How does a small protein grip a surface that offers exposed backbone, bulky aromatic rings and charged side chains all together? Backbone needs hydrogen-bond partners, rings need close packing, and polar groups need compensation for any water they lose. That is the problem posed by this cupin type-1 domain-containing protein from Opisthokonta.

The target sequence: METTPLPHLDVEHHTIPPHARLPNSQATGKPLLIYRSAFRPSGAVTPDAVEAHLQKVGAVVPQWRYGMYPTTHFHSTAHEVLVVVRGRARLCFGGEGNPERVEREVGVGDVVVIPAGVGHRLLEDLGGFEMVGSYMPGCEWDMCYGREGEEDKVRGIKGLGWFGRDPVYGDEGPVLDV

The starting binder, a 78-residue miniprotein: MKEVTLEEFEEEVEKLKGIKARHLLEVEGDIIYVSIYYLPEPDAEEIEILALAVKSTEPPMELMFKISKIIREANKEL

This is the structural model for those sequences.
């Protein structure tokens, strides 16, 4: 398993304003991050290898292998770290009706850091899309859909701590510079 | 592999109540493969203690949330 060295890592930062009942970046004050090819595709980027790396770093605990749910949702109880291990997909962040939404294609080796409150969904599976999903130790994810009745959950996001170590790089990394 | 319902899965996890464990879920179609690993020591290798296939008509992300919650509720008694 090879990671892209930090001086060469291409990182996208996206601050997405609230839209409808999606708090998006306002909930935490932290941006959506996309690490481009943080796991180098020239190596074998497999679910097992990614999970082993994430566990060794210890900032997050791998929990599942799946694509992405095609309904806009967010998590109010945890920040989410996604690593693409197969295929490619188009994803939407911040709600489909949001003029400031972010639509991006992601592929093998990309890492997406989704702060609690940021809406996300699959737009299109471009072939065999699969990710490893992970959350900080002790965190359980929930499911919020931007519906009436989620206000207490959204208010709870302020109580979540931010990363003390980068999920991929450990003591240094983009998640620590935001 | 024998498939179980969510109710049958919950019964199996109850047998593991009080065990310090982590879990991993893998979605394939309408089936979620659940692996539960016992954590004996911080530096020791994990031991797989349960592997089941859970089938449901629920959307996979919703089913994963319920499965994870069942497992976490069993572990909170440690």
């Amino acid at each position: 398993m090879e990671t892209t060295p930090l001086p060469h890592l291409d990182v996208e930062h996206h601050t997405i304003p609230p839209h409808a009942r999606l708090p998006n970046s306002q909930a935490t004050g932290k941006p959506l991050l996309i690490y481009r090819s943080a796991f180098r595709p020239s190596g074998a980027v497999t679910p097992d290898a990614v999970e082993a790396h994430l566990q060794k770093v210890g900032a997050v605990v791998p929990q599942w292998r799946y694509g992405m749910y095609p309904t806009t949702h967010f998590h109010s109880t945890a920040h989410e770290v996604l690593v693409v291990v197969r295929g490619r997909a188009r994803l939407c962040f911040g709600g489909e009706g949001n003029p400031e939404r972010v639509e991006r294609e992601v592929g093998v080796g990309d890492v997406v850091v989704i702060p609690a409150g940021v809406g996300h969904r699959l737009l299109e599976d471009l072939g065999g899309f699969e990710m490893v999903g992970s959350y900080m130790p002790g965190c359980e994810w929930d499911m919020c859909y931007g519906r009436e009745g989620e206000e207490d959950k959204v208010r709870g996001i302020k109580g979540l701590g931010w990363f003390g170590r980068d999920p991929v790089y450990g003591d240094e990394g983009p998640v620590l510079d935001v | 592999m024998k498939e179980v319902t969510l109710e049958e899965f919950e019964e199996e996890v109850e047998k593991l109540k009080g065990i310090k464990a982590r879990h991993l879920l893998e979605v394939e179609g309408d089936i979620i493969y659940v692996s539960i690993y016992y954590l004996p020591e911080p530096d020791a290798e994990e031991i797989e203690i349960l592997a089941l296939a859970v089938k449901s008509t629920e959307p996979p992300m919703e089913l994963m949330f319920k499965i994870s919650k069942i497992i976490r509720e069993a572990n909170k008694e440690l």

Every structure and binding outcome here comes from computational prediction, with nothing measured.

The binder's first strand pairs with the target's strand at Q63 and R65, while its second helix lies across target W64, Y66, Y69 and the loop around W141. Each design is built on, and compared with, the best so far, called the working design. Swaps always name binder residues.

## Two charges on the helix

What happens when E62I/R72T removes two charges from the second helix? Predicted binding is much weaker. Binder E62 originally hydrogen-bonds to target Y145, and binder R72 rests against target E140. Isoleucine cannot make that bond and threonine has little reach, but the model cannot place this binder reliably, so either loss could matter.

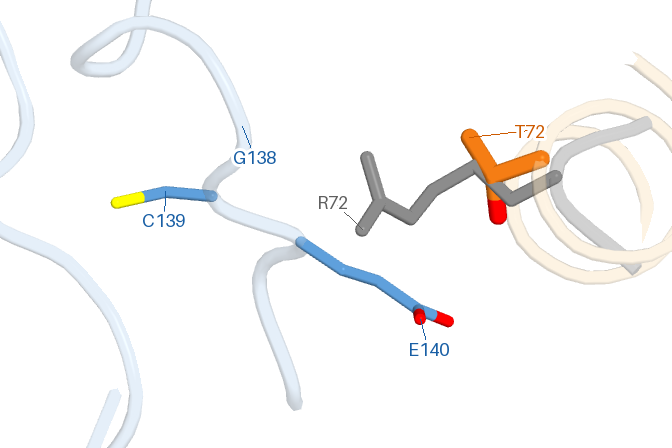
R72T overlaid on the earlier pose near target C139 and E140, with the old side chain gray, the new one orange and target residues blue. Each close-up shows one of several predicted models, with close polar atoms joined by dashes; the discussion ignores those that don't recur across predictions.

## Charges along the strand

How does H23E/L25D/E62K fare? It is a far poorer predicted binder, with no dependable pose. On the original strand, H23 hydrogen-bonds to target Q63 and L25 lies against target W64. Aspartate is probably costly to bury beside that ring, though the reversed charge at binder position 62 could also contribute.

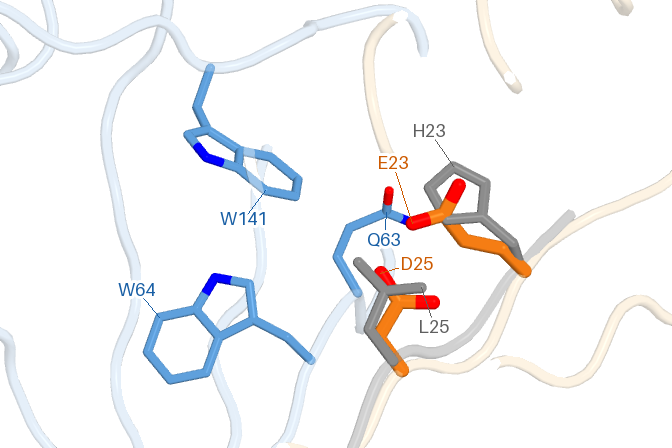
L25D and H23E overlaid on the earlier pose, with target Q63, W64 and W141.

## Lysine, glutamine and alanine

What about R22K/E62Q/K69A? It ranks far worse, and its placement is uncertain. Binder R22, on the strand, only grazes target Q55 and P62, while binder K69, on the helix, meets target E140. Alanine removes a charge suited to that acid, and glutamine neutralizes the partner of target Y145; their effects cannot be separated.

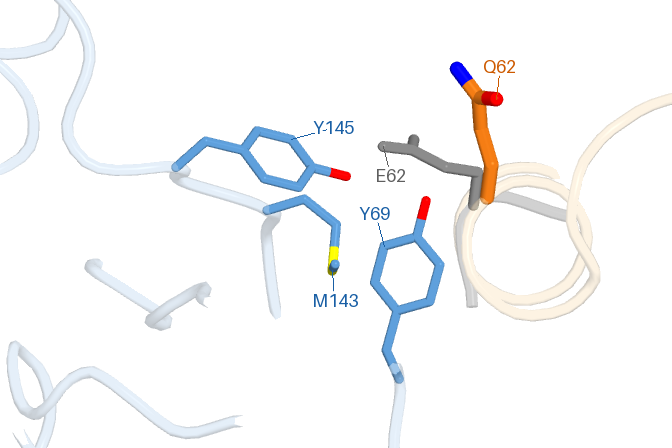
E62Q overlaid on the earlier pose, with target Y69, M143 and Y145.

## Neighboring leucines

Can the strand take L24K/L25Y? The pair is predicted to be strongly deleterious, leaving no credible pose. Both leucines contact target W64, and L24 also touches target E51 and Q63. Lysine might complement the acid, but a charge and a bulky ring may fit poorly against the tryptophan.

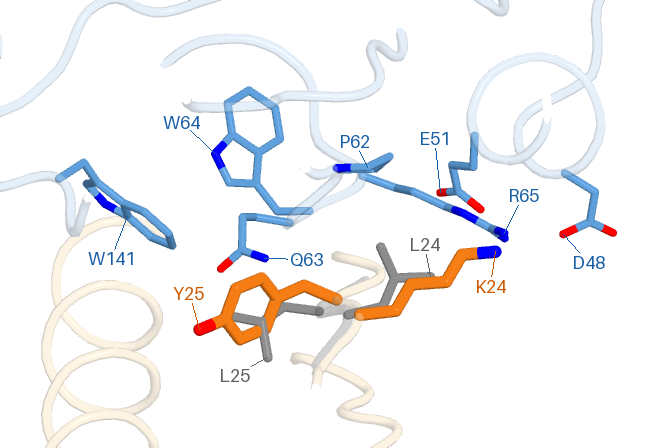
L25Y and L24K overlaid on the earlier pose, with target E51, Q63, W64 and W141.

## Valine and phenylalanine

Where does V27Q/F65L land? It ranks far below the working design. On the strand, Q27 keeps valine's backbone bond to target R65 and its contact with target Y66. On the helix, F65 spans target W141, D142 and M143, whereas leucine reaches only W141. Losing those contacts with nothing in return may hurt, as may the polar residue at 27.

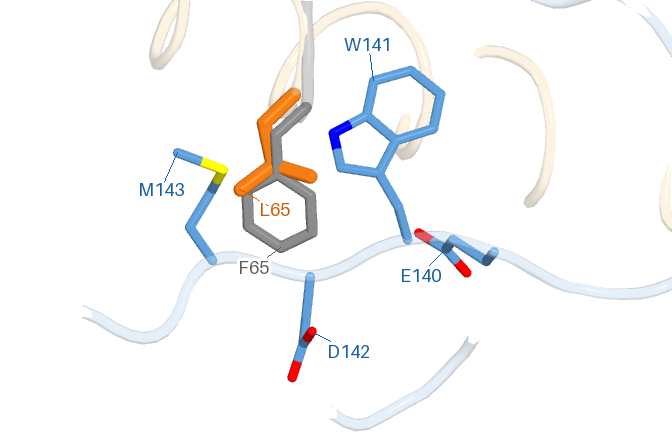
F65L beside target W141, D142 and M143.

## A ring at position 61

What follows from R22L/L25Q/M61F? Predicted binding falls sharply, and no pose can be trusted. The helix's flexible M61 nestles among target W64, Y69, W141 and M143, where a rigid ring may not fit. On the strand, glutamine also replaces the nonpolar cover of target W64, and position 22 loses its charge.

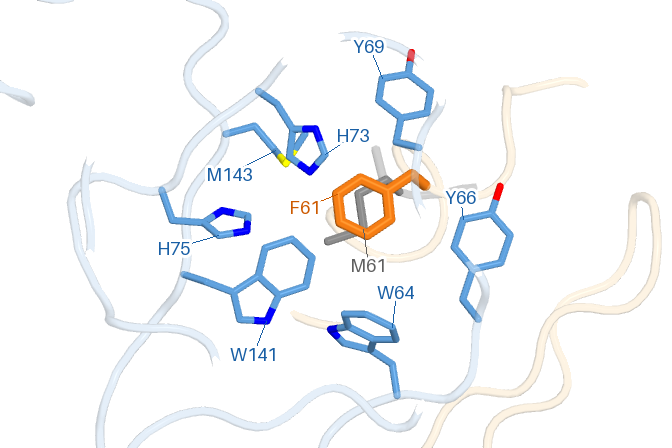
M61F among target W64, Y69, W141 and M143.

## Polar groups on the helix

And M61Q/F65S, which trades two hydrophobic side chains for polar ones? This is a better predicted binder and becomes the working design. Q61 gives up methionine's contacts with the two target tryptophans but hydrogen-bonds to the backbone of target Y69. S65 replaces phenylalanine's broad contact with a bond to the backbone of target W141. Binder E62 also settles against target Y145. Satisfying exposed loop backbone plausibly repays the lost packing, something leucine at 65 could not do.

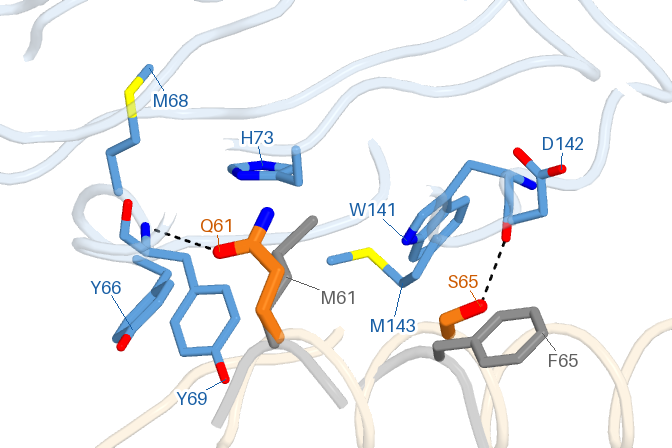
M61Q and F65S with target Y69, W141 and M143.

## The far end of the helix

Does S68I/R72K help or hurt? Predicted binding is far weaker. Isoleucine keeps serine's contact with target W141 and adds target Q63. In the working design, however, R72 hydrogen-bonds to target Q63 and the backbone of target C139, and lysine retains only the contact with target E140. Arginine's branched tip probably supplies something that charge alone cannot, though isoleucine may also crowd the site.

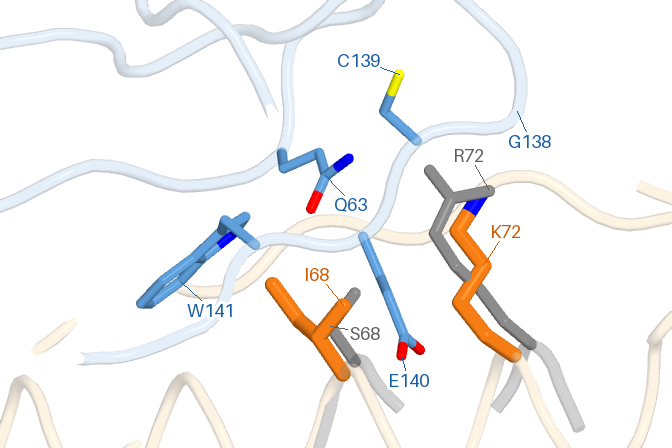
R72K and S68I with target Q63, C139, E140 and W141.

## Leucine and a charge reversal

What does M64L/E73K do to the helix's binding face? The design ranks much worse. Leucine touches target W64 and Y66, just as methionine does. Lysine removes the like-charge pairing of binder E73 with target E140 but finds no lasting partner. These contacts do not explain the decline.

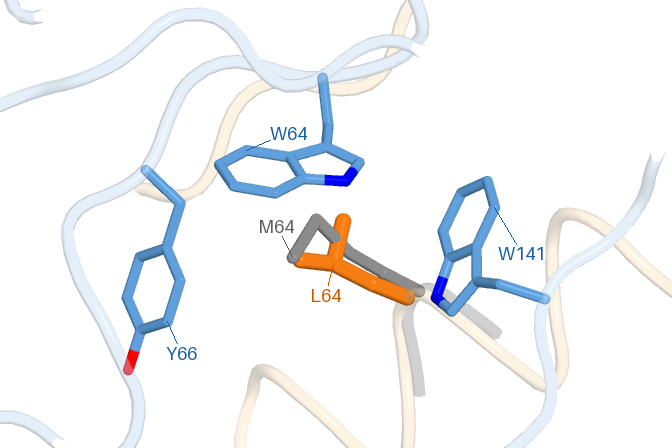
M64L beside target W64, Y66 and W141.

## Three strand positions

How is R22Y/L24V/L25R received? It is a much poorer predicted binder, and its position is unresolved. Tyrosine replaces an arginine that merely brushes target Q55. Valine shortens one leucine lying against target W64 and arginine puts a charge in place of the other, so disturbed packing is a reasonable suspicion.

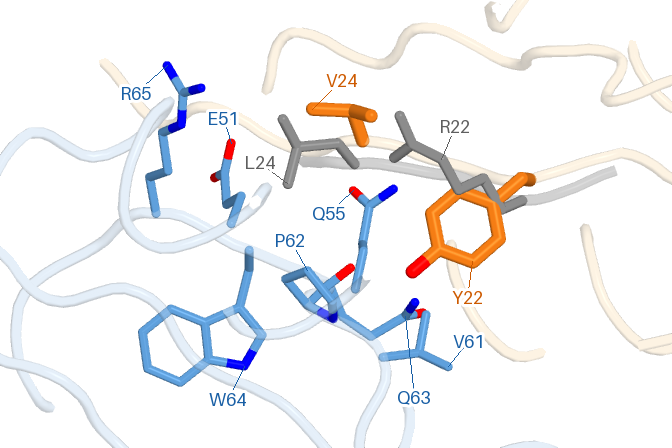
R22Y and L24V overlaid on the earlier pose, with target E51, Q55, Q63 and W64.

## The loop before the helix

What comes of F9L/P59E? Predicted binding is stronger, and both swaps carry forward. Position 9, in the first helix, has no sustained target contact either way. In the loop, glutamate preserves proline's contact with target Y69 and adds a hydrogen bond to target Y66. That bond may help, but an indirect effect of L9, or simply removing proline, could matter too.

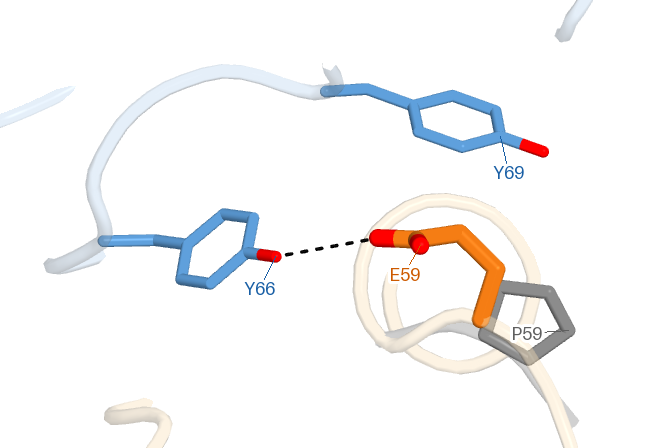
P59E beside target Y66 and Y69.

## Facing an arginine

How does E26R/A44S/N75L compare? It ranks better, so all three swaps join the working design. On the strand, R26 still lies against target R65, but a salt bridge becomes a like-charge pairing, while glutamate's unfavorable proximity to target E130 disappears. Loop positions 44 and 75 make no lasting target contact, before or after. Elsewhere, binder K69 gains a salt bridge to target E140, and binder E46 loses its bond to target Q55. With gains and losses mixed, the cause is unclear.

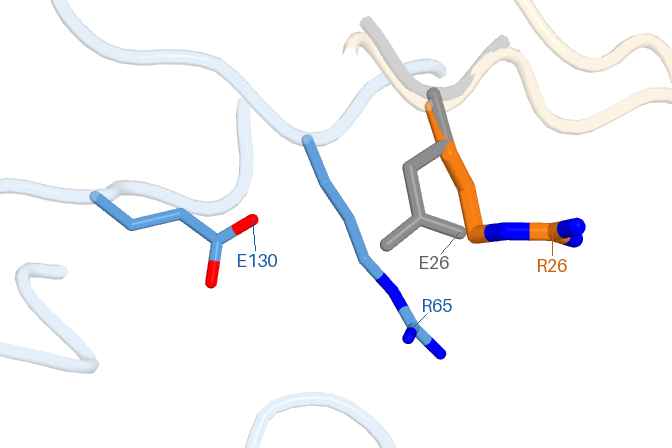
E26R with target R65 and E130.

## Two glutamates and an alanine

What is the effect of R22E/S65A/R72E? It is predicted to be highly deleterious. E22 loosens the contact with target Q55, alanine loses serine's bond to target W141, and E72 loses both of arginine's hydrogen bonds. The salt bridge from binder K69 also goes. Placing another acid beside target E140 probably compounds these losses.

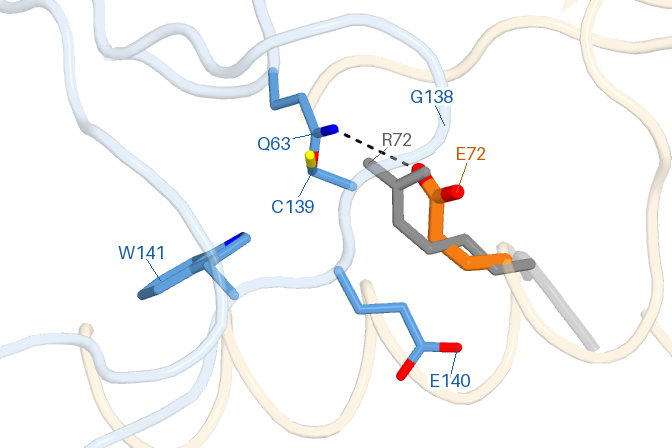
R72E with target Q63, C139 and E140.

## A pair of tyrosines

Is there room for L25Y/E59Y? The design ranks far worse. Y25 keeps the backbone pairing and reaches target W141 as well as W64. Yet binder H23 loses its bond to target Q63, and binder L24 leaves target W64, suggesting that the ring displaces its neighbors. Y59 still touches target Y69 but drops the bond to target Y66.

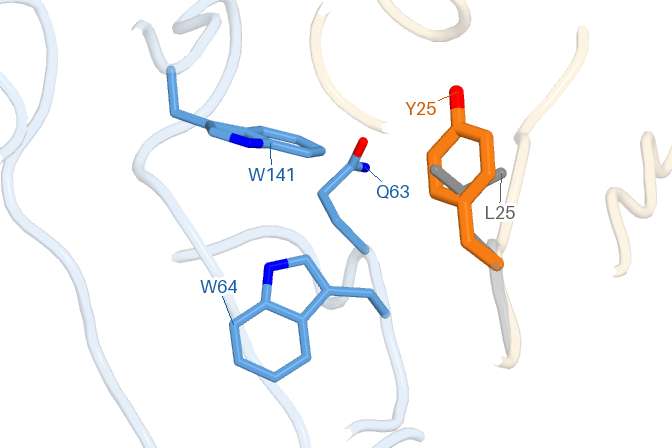
L25Y with target Q63, W64 and W141.

## Two nonpolar side chains

What about R26V/E59L? It is predicted to be neutral, and the working design stays. Valine keeps the contact with target R65 without the like charge; leucine keeps target Y69 without the bond to target Y66. Unless the effects cancel, neither arginine nor that bond is essential.

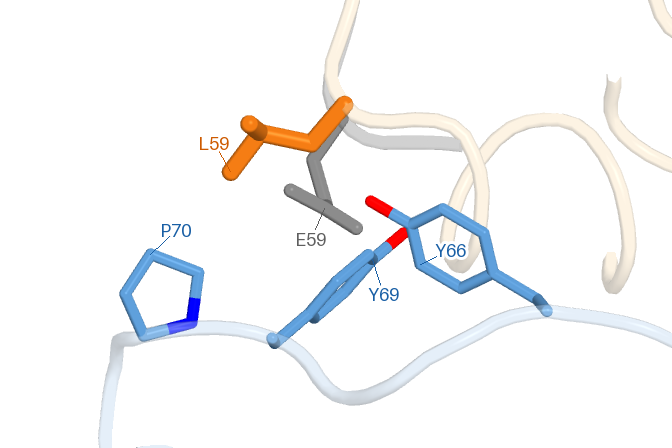
E59L beside target Y66, Y69 and P70.

## What the target asks for

The best design overall carries F9L/E26R/A44S/P59E/M61Q/F65S/N75L. It is a far better predicted binder than the start, with a confidently modelled interface.

Its sequence: MKEVTLEELEEEVEKLKGIKARHLLRVEGDIIYVSIYYLPEPDSEEIEILALAVKSTEEPQELMSKISKIIREALKEL

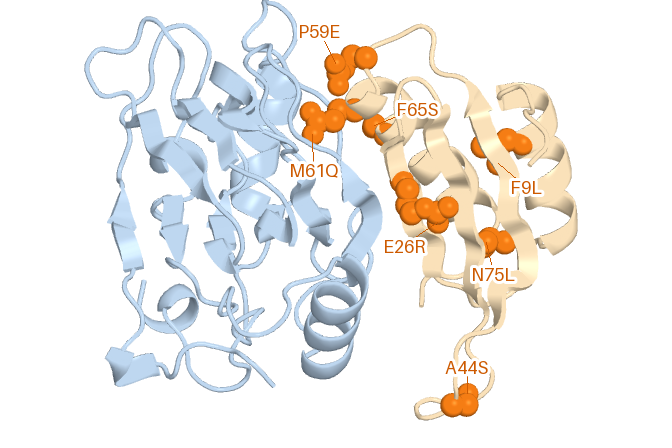
The final complex, with the target pale blue, the binder pale orange and side chains that differ from the start as orange spheres.

Because the swaps come in groups, preferences at single positions remain inferences. The predictions favor a binder strand paired through positions 25 and 27 with target Q63 and R65, with leucines at 24 and 25 against target W64. Every design with a polar, charged or aromatic residue at 25 ranks much worse.

On the helix, they favor side chains that hydrogen-bond to the target's loop backbone: glutamine at 61, serine at 65 and arginine at 72. They also favor keeping binder E62 for target Y145, M64 against target W64 and Y66, and K69 beside target E140. Binder positions 26 and 59 appear more tolerant. The changes to avoid are those that crowd the strand, strip the helix of its hydrogen bonds or bring more negative charge to target E140.